Q: How can a small helical binder cover a surface where methionine and leucine lie among charged side chains and exposed backbone groups? That is the problem posed by HybE, a hydrogenase-2 operon protein from Escherichia coli.

The target sequence: MTEEIAGFQTSPKAQVQAAFEEIARRSMHDLSFLHPSMPVYVSDFTLFEGQWTGCVITPWMLSAVIFPGPDQLWPLRKVSEKIGLQLPYGTMTFTVGELDGVSQYLSCSLMSPLSHSMSIEEGQRLTDDCARMILSLPVTNPDVPHAGRRALLFGRRSGENA

The starting minibinder: QNQLTILLAQLLFELHSHLSEEQMDEFWDNYFDDMLRYVGKEDFDKAEKVFEEFVKDMDEKTKKQAMKALKEFIKSYKEYLEKLAQ

Co-folded model of the target and the binder:
């Protein structure tokens, strides 16, 4: 029996927003490293190499996140497993997570903890900028080496190099 | 590797603190890719030159603050690369 996760046919932004808001409400309070006022904010998701890619800011972190795309089946993985994705300038290490009621996903922390001086507006702009940055790293200029374009696929597709 | 991406996020945060939205859009549209290409080649002098062109016509306070942010990014990334090489 193969345990697999079907990808999202449309952007999972709303589901991801609600899931992180629930985590913040239920589990994340009374910790000194938490930003005092930062709400959960999710960037727009963009399909990059067939996977929903974006960023999320919460009271405790800003992370890049990847969710399965509309035509993908992801094998179930062990939560907390590390996966290296190859980018033109090196390998980014992602961690397998699970959002209750949503899906397994990949995350990479970009800032943890948040600067306490960061305003809500600054945090949300930074989240959108980081989503743009992540999409720019692998494919931004024809003259830039692209030695890892397919490395953003979760667990690699069956029949790689199609 | 995550360190470059983490340091880039820190650079973007610092730049947002000093630059207008219009200036940040200009950075993204016309300078970021070239700067990142030179950083990836570890040609930090050329990366800095690209950024100097970006800020050249800004007021002196903004230019100084933006250049400080870039130089701190380069310093931190160089230190990371040195640790990898031992």

A: It has to bury nonpolar surface without stranding polar groups. All structures and outcomes here are computed predictions, not measurements. The binder has 86 residues, so higher numbers belong to the target. Each trial is compared with the parent sequence, the best design so far.

Q: How would you describe the impact of Q1S on binding?

A: Negligible, most likely, so the parent sequence stays. Q1, in the binder's opening loop, makes a backbone-to-backbone hydrogen bond with target T91. Serine loses it and only grazes that region, while contacts elsewhere are both gained and lost.

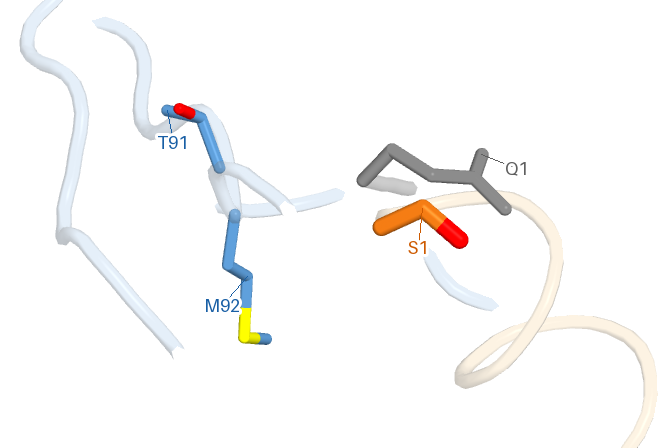
Q1S beside target T91 and M92, with the old side chain gray, the new one orange and target residues blue. Each close-up shows one of several predicted models, with close polar atoms joined by dashes; the discussion ignores those that don't recur across predictions.

Q: Give me a call on I6H/H16N/G40M: keep, cut, or indifferent?

A: Indifferent; predicted binding is flat. In helix 1, H6 still rests on target L110 and adds hydrogen bonds to the S109 and L110 backbone, while N16 preserves histidine's bond to D129. M40, in helix 2, reaches Y89. The added contacts bring no net benefit.

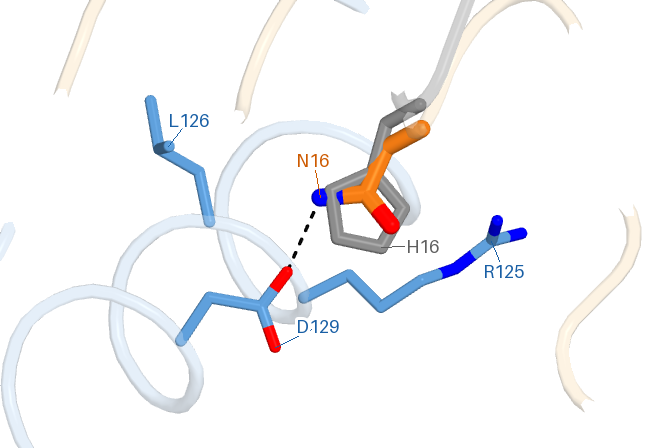
H16N with target R125, L126 and D129.

Q: Is N2F/F13M/W28F predicted to improve on the parent sequence?

A: No, it is roughly equal. In the loop, phenylalanine cannot make N2's hydrogen bond to the target T93 backbone. M13 in helix 1 keeps L126 and trades S115 and M118 for M111. F28 in helix 2 covers D129, R132 and M133, as tryptophan does. Both remain sizeable and hydrophobic, which may explain the tolerance.

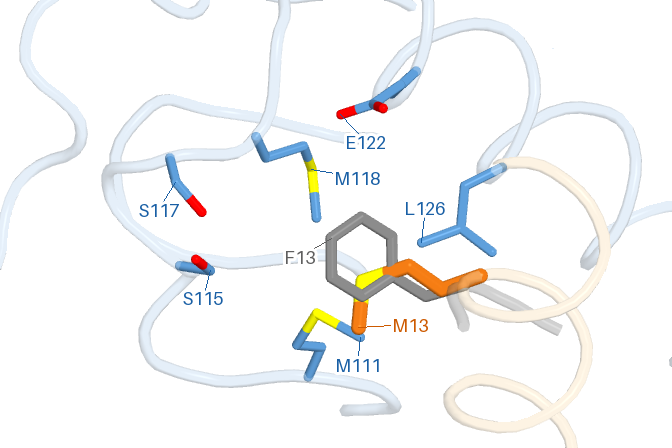
F13M among target M111, S115, M118, E122 and L126.

Q: What impact does N2Y/L12Y have?

A: Strongly negative, by prediction. No reliable bound arrangement emerges, so new contacts are unknown. L12, in helix 1, lies lightly against target L126, D129 and M133, where tyrosine may not fit, but neither substitution is tested alone.

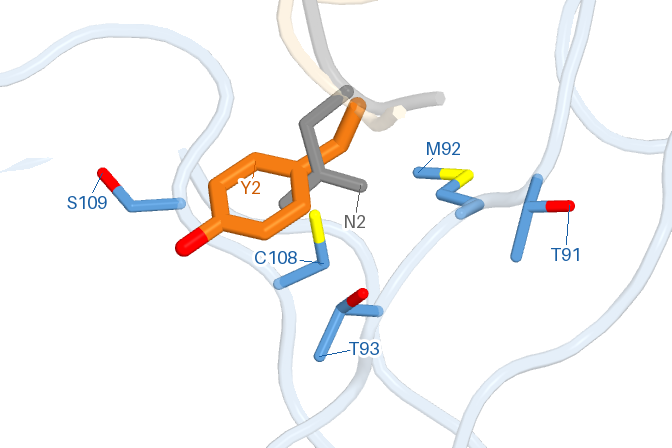
N2Y near target T91, T93 and C108.

Q: Keep, cut, or indifferent on L4F?

A: Keep; modelled binding improves, making this the parent sequence. Leucine, early in helix 1, only brushes target Y89, whereas phenylalanine settles against it, plausibly because a broad ring suits the tyrosine. Binder L36 also gains a backbone hydrogen bond to Y89, although Q1's bond to T91 is lost.

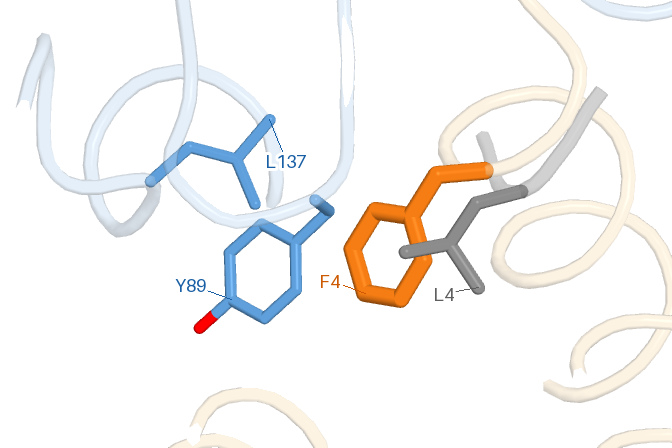
L4F beside target Y89 and L137.

Q: Is E21K expected to be an improvement?

A: No, about level. E21, in helix 2, forms a salt bridge with target R125 but also sits near the negative E121. Lysine makes no lasting contact. Losing an attraction and a repulsion together may leave little net change.

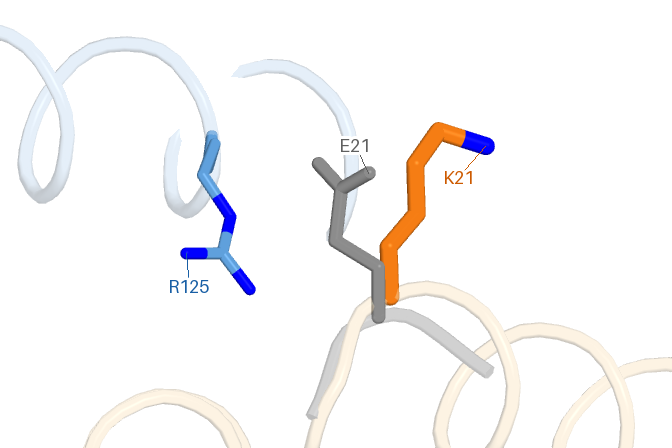
E21K with target R125.

Q: How does W28L/G40L affect binding?

A: Negatively, most likely. Both sit in helix 2. L28 retains target D129 and R132 but loses tryptophan's contact with M133, while L40 adds packing against Y89 and P142. Since methionine is tolerated at 40, losing the ring at 28 is the likelier cause.

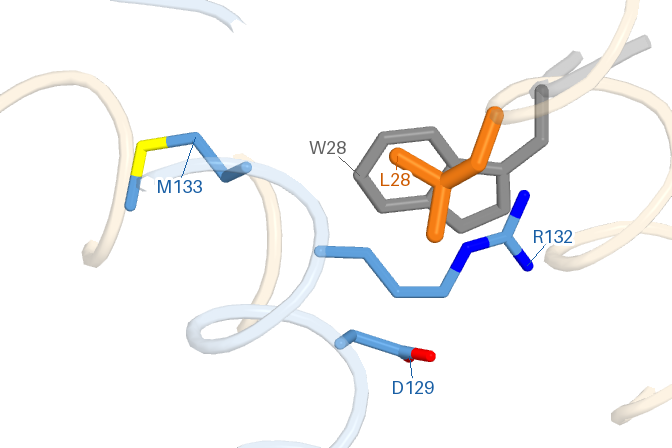
W28L against target D129, R132 and M133.

Q: What is your call on T5S/F13A/E21K?

A: Cut; predicted binding worsens sharply. In helix 1, S5 keeps threonine's contact with target M92, but A13 reaches only L126, where phenylalanine also covers M118 and E122. K21 gives up the R125 salt bridge, which costs little alone, so suspicion falls mainly on the lost bulk at 13.

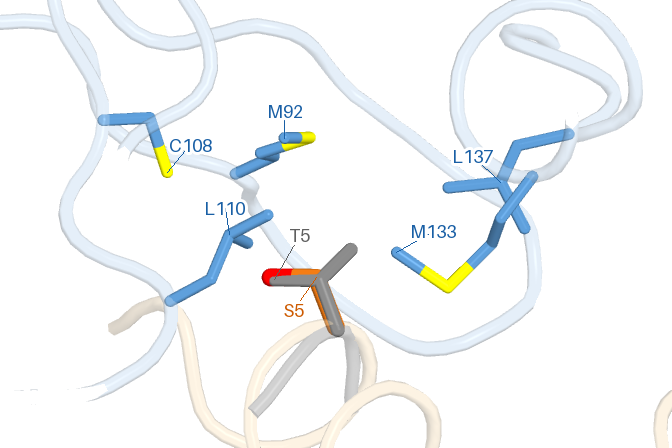
T5S among target M92, L110, M133 and L137.

Q: Does N2Q/F4E/F32T come out ahead of the parent sequence?

A: No, it is a large predicted step backward, with no dependable placement of the binder. F4E swaps the ring against target Y89 for a charge, N2Q lengthens the side chain bonded to T93, and F32T shrinks a helix 2 residue near S136. Any of these could contribute.

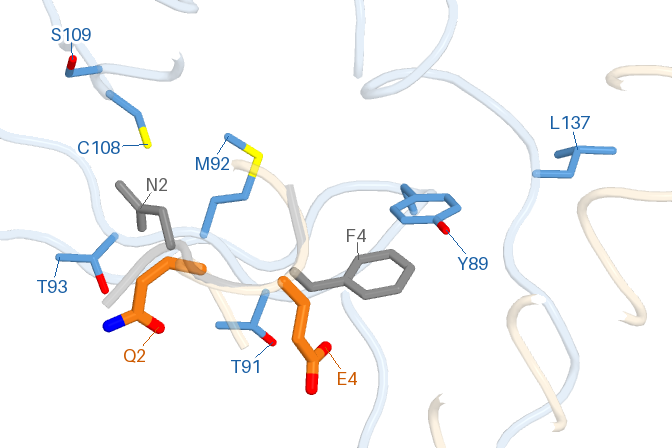
N2Q/F4E near target Y89, T93 and C108.

Q: How would you describe the effect of N2T/L8Y?

A: Very negative, most likely. In the parent sequence, N2 bonds to the target T93 backbone and L8, in helix 1, lies on M133. Tyrosine may crowd that methionine, but the variant's position is too uncertain to tell, and N2T may share the blame.

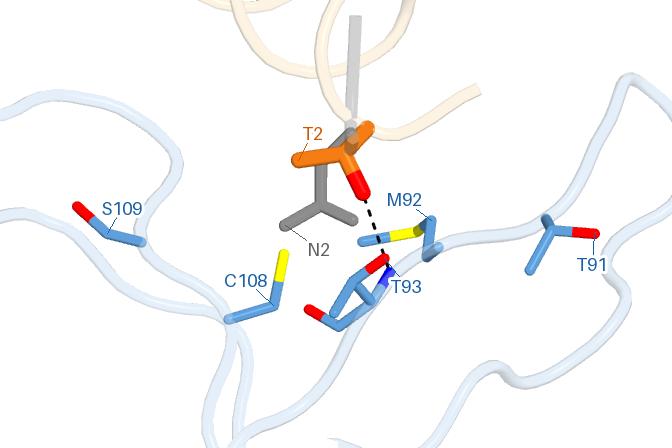
N2T near target T91, T93 and C108.

Q: Keep, cut, or indifferent on F13A/W28F/D33V?

A: Cut; computed binding worsens. A13 again abandons target M118 and E122. In helix 2, F28 holds tryptophan's partners, and V33 skims S136 and P138 where aspartate has no stable contact. A second loss involving F13A suggests that this patch needs a large side chain.

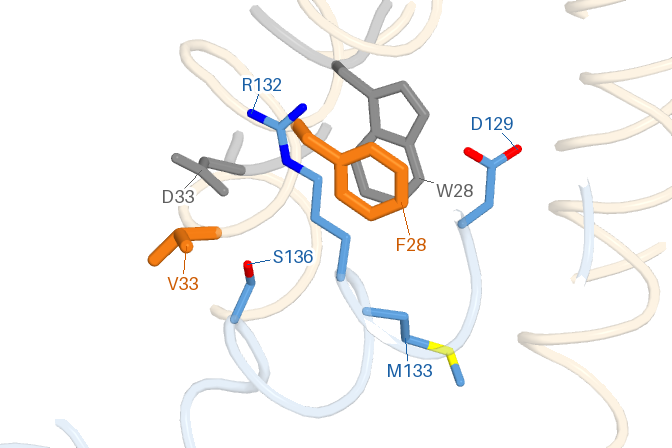
W28F/D33V with target D129, R132, M133 and S136.

Q: Is F4L/I6R/E21K predicted to be an improvement?

A: No, roughly equal. L4 manages to pack against target Y89 here, and K21 loses the R125 salt bridge. R6 retains isoleucine's L110 contact and adds a hydrogen bond to the S109 backbone, perhaps offsetting the removal of the ring at 4.

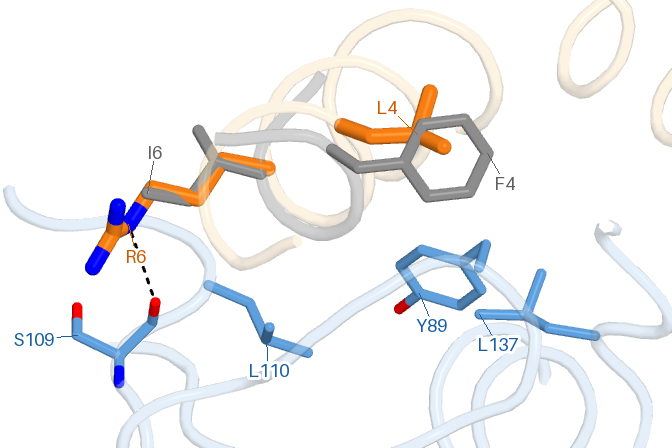
F4L/I6R beside target Y89, S109, L110 and L137.

Q: What is the impact of H16E/Y77L?

A: Negative, by prediction. Like histidine, E16 lies against target R125, and it adds backbone-mediated hydrogen bonds, but it brings a negative charge close to D129. In helix 4, L77 loses tyrosine's contact with Y89, and binder L36 lets go of Y89 too. Repulsion, the loosened hold on Y89, or both could be responsible.

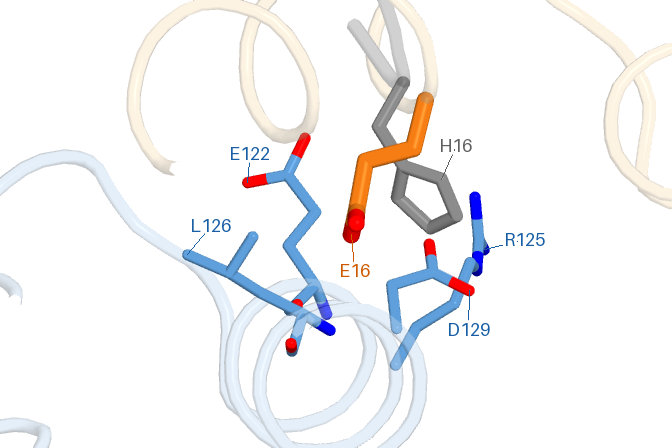
H16E among target E122, R125, L126 and D129.

Q: And your call on E21S?

A: Indifferent; expected binding is flat. Serine scarcely reaches target R125 and removes both the salt bridge and the like charge near E121. As with lysine, the bridge appears dispensable.

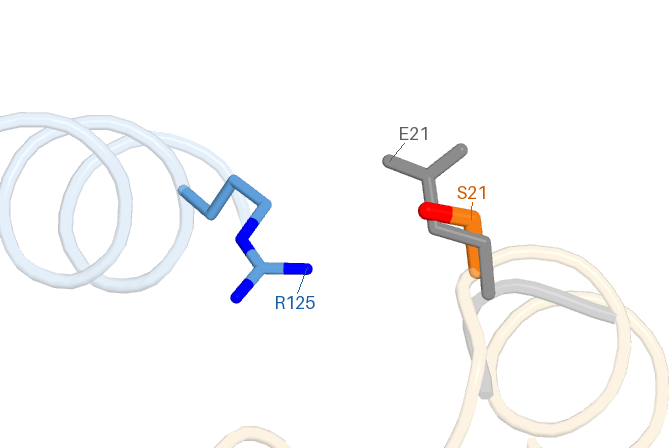
E21S with target R125.

Q: Does Q1S/I6R improve on the parent sequence?

A: Yes, slightly, in the prediction, and both substitutions carry forward alongside L4F. Position 1 exchanges a hydrogen bond with target T93 for a backbone pairing with T91. R6 keeps the L110 contact and bonds to S109, as suits a long aliphatic stem with a polar tip. Q1S is neutral on the starting design, which points toward arginine without isolating it.

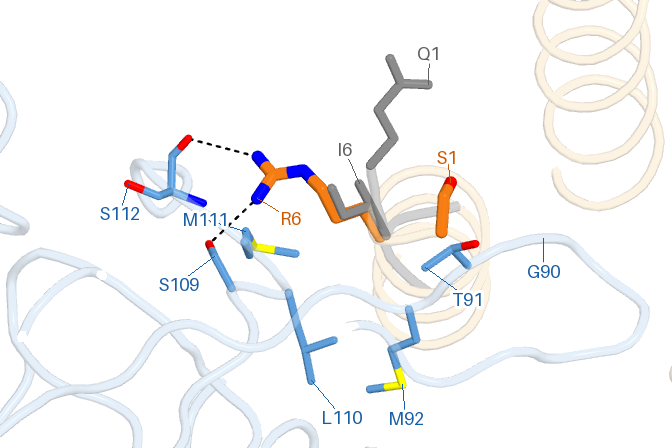
Q1S/I6R with target T91, S109 and L110.

Q: How would you describe the impact of Q10E/S17K/W28F?

A: Slightly positive, most likely, so this becomes the parent sequence. In helix 1, positions 10 and 17 only graze target M111 and E122, respectively, before and after. F28 keeps D129, R132 and M133. Nearby, binder L12 gains C130, F32 gains M133 and D25 forms a salt bridge with R132, though L36 loses its packing on Y89. The smaller ring may let its neighbors settle, but W28F also appears in a level variant and a worse one, so no single substitution earns the credit.

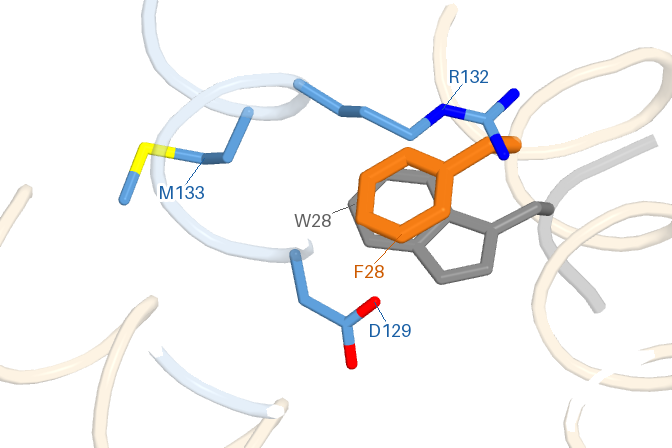
W28F against target D129, R132 and M133.

Q: Which design is best overall?

A: The one carrying Q1S/L4F/I6R/Q10E/S17K/W28F. Its predicted binding is far better than the start's, and its interface is modelled with confidence.

Its sequence: SNQFTRLLAELLFELHKHLSEEQMDEFFDNYFDDMLRYVGKEDFDKAEKVFEEFVKDMDEKTKKQAMKALKEFIKSYKEYLEKLAQ

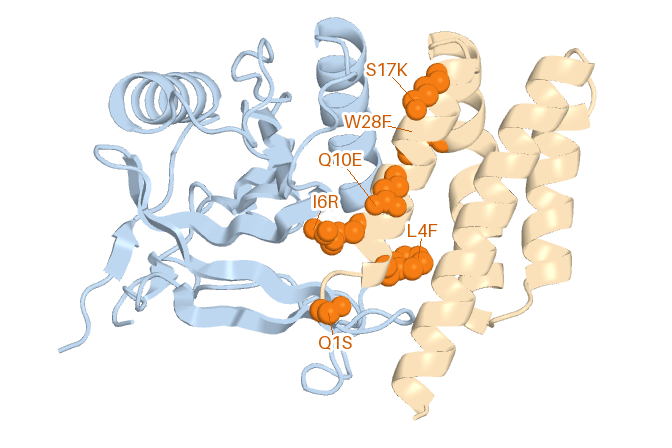
The final complex, with the target pale blue, the binder pale orange and side chains that differ from the start as orange spheres.

Q: What does this target want from a binder?

A: The predictions favor hydrophobic packing with polar partners around it. The clearest preference is phenylalanine at binder position 4, against target Y89. Combined substitutions suggest a large hydrophobe at 13, phenylalanine or methionine, over L126; an aromatic ring at 28 that reaches M133; and arginine at 6 along L110. L8 and L12 complete the cover of M133. Around them, N2 bonds to the T93 backbone, H16 lies against R125, and D25 and D29 pair with R132. Positions 1 and 21 look permissive.

The predictions disfavor variants with alanine at 13, leucine at 28, tyrosine at 8 or 12, or glutamate at 4 or 16, though each of those warnings rests on substitutions made together with others.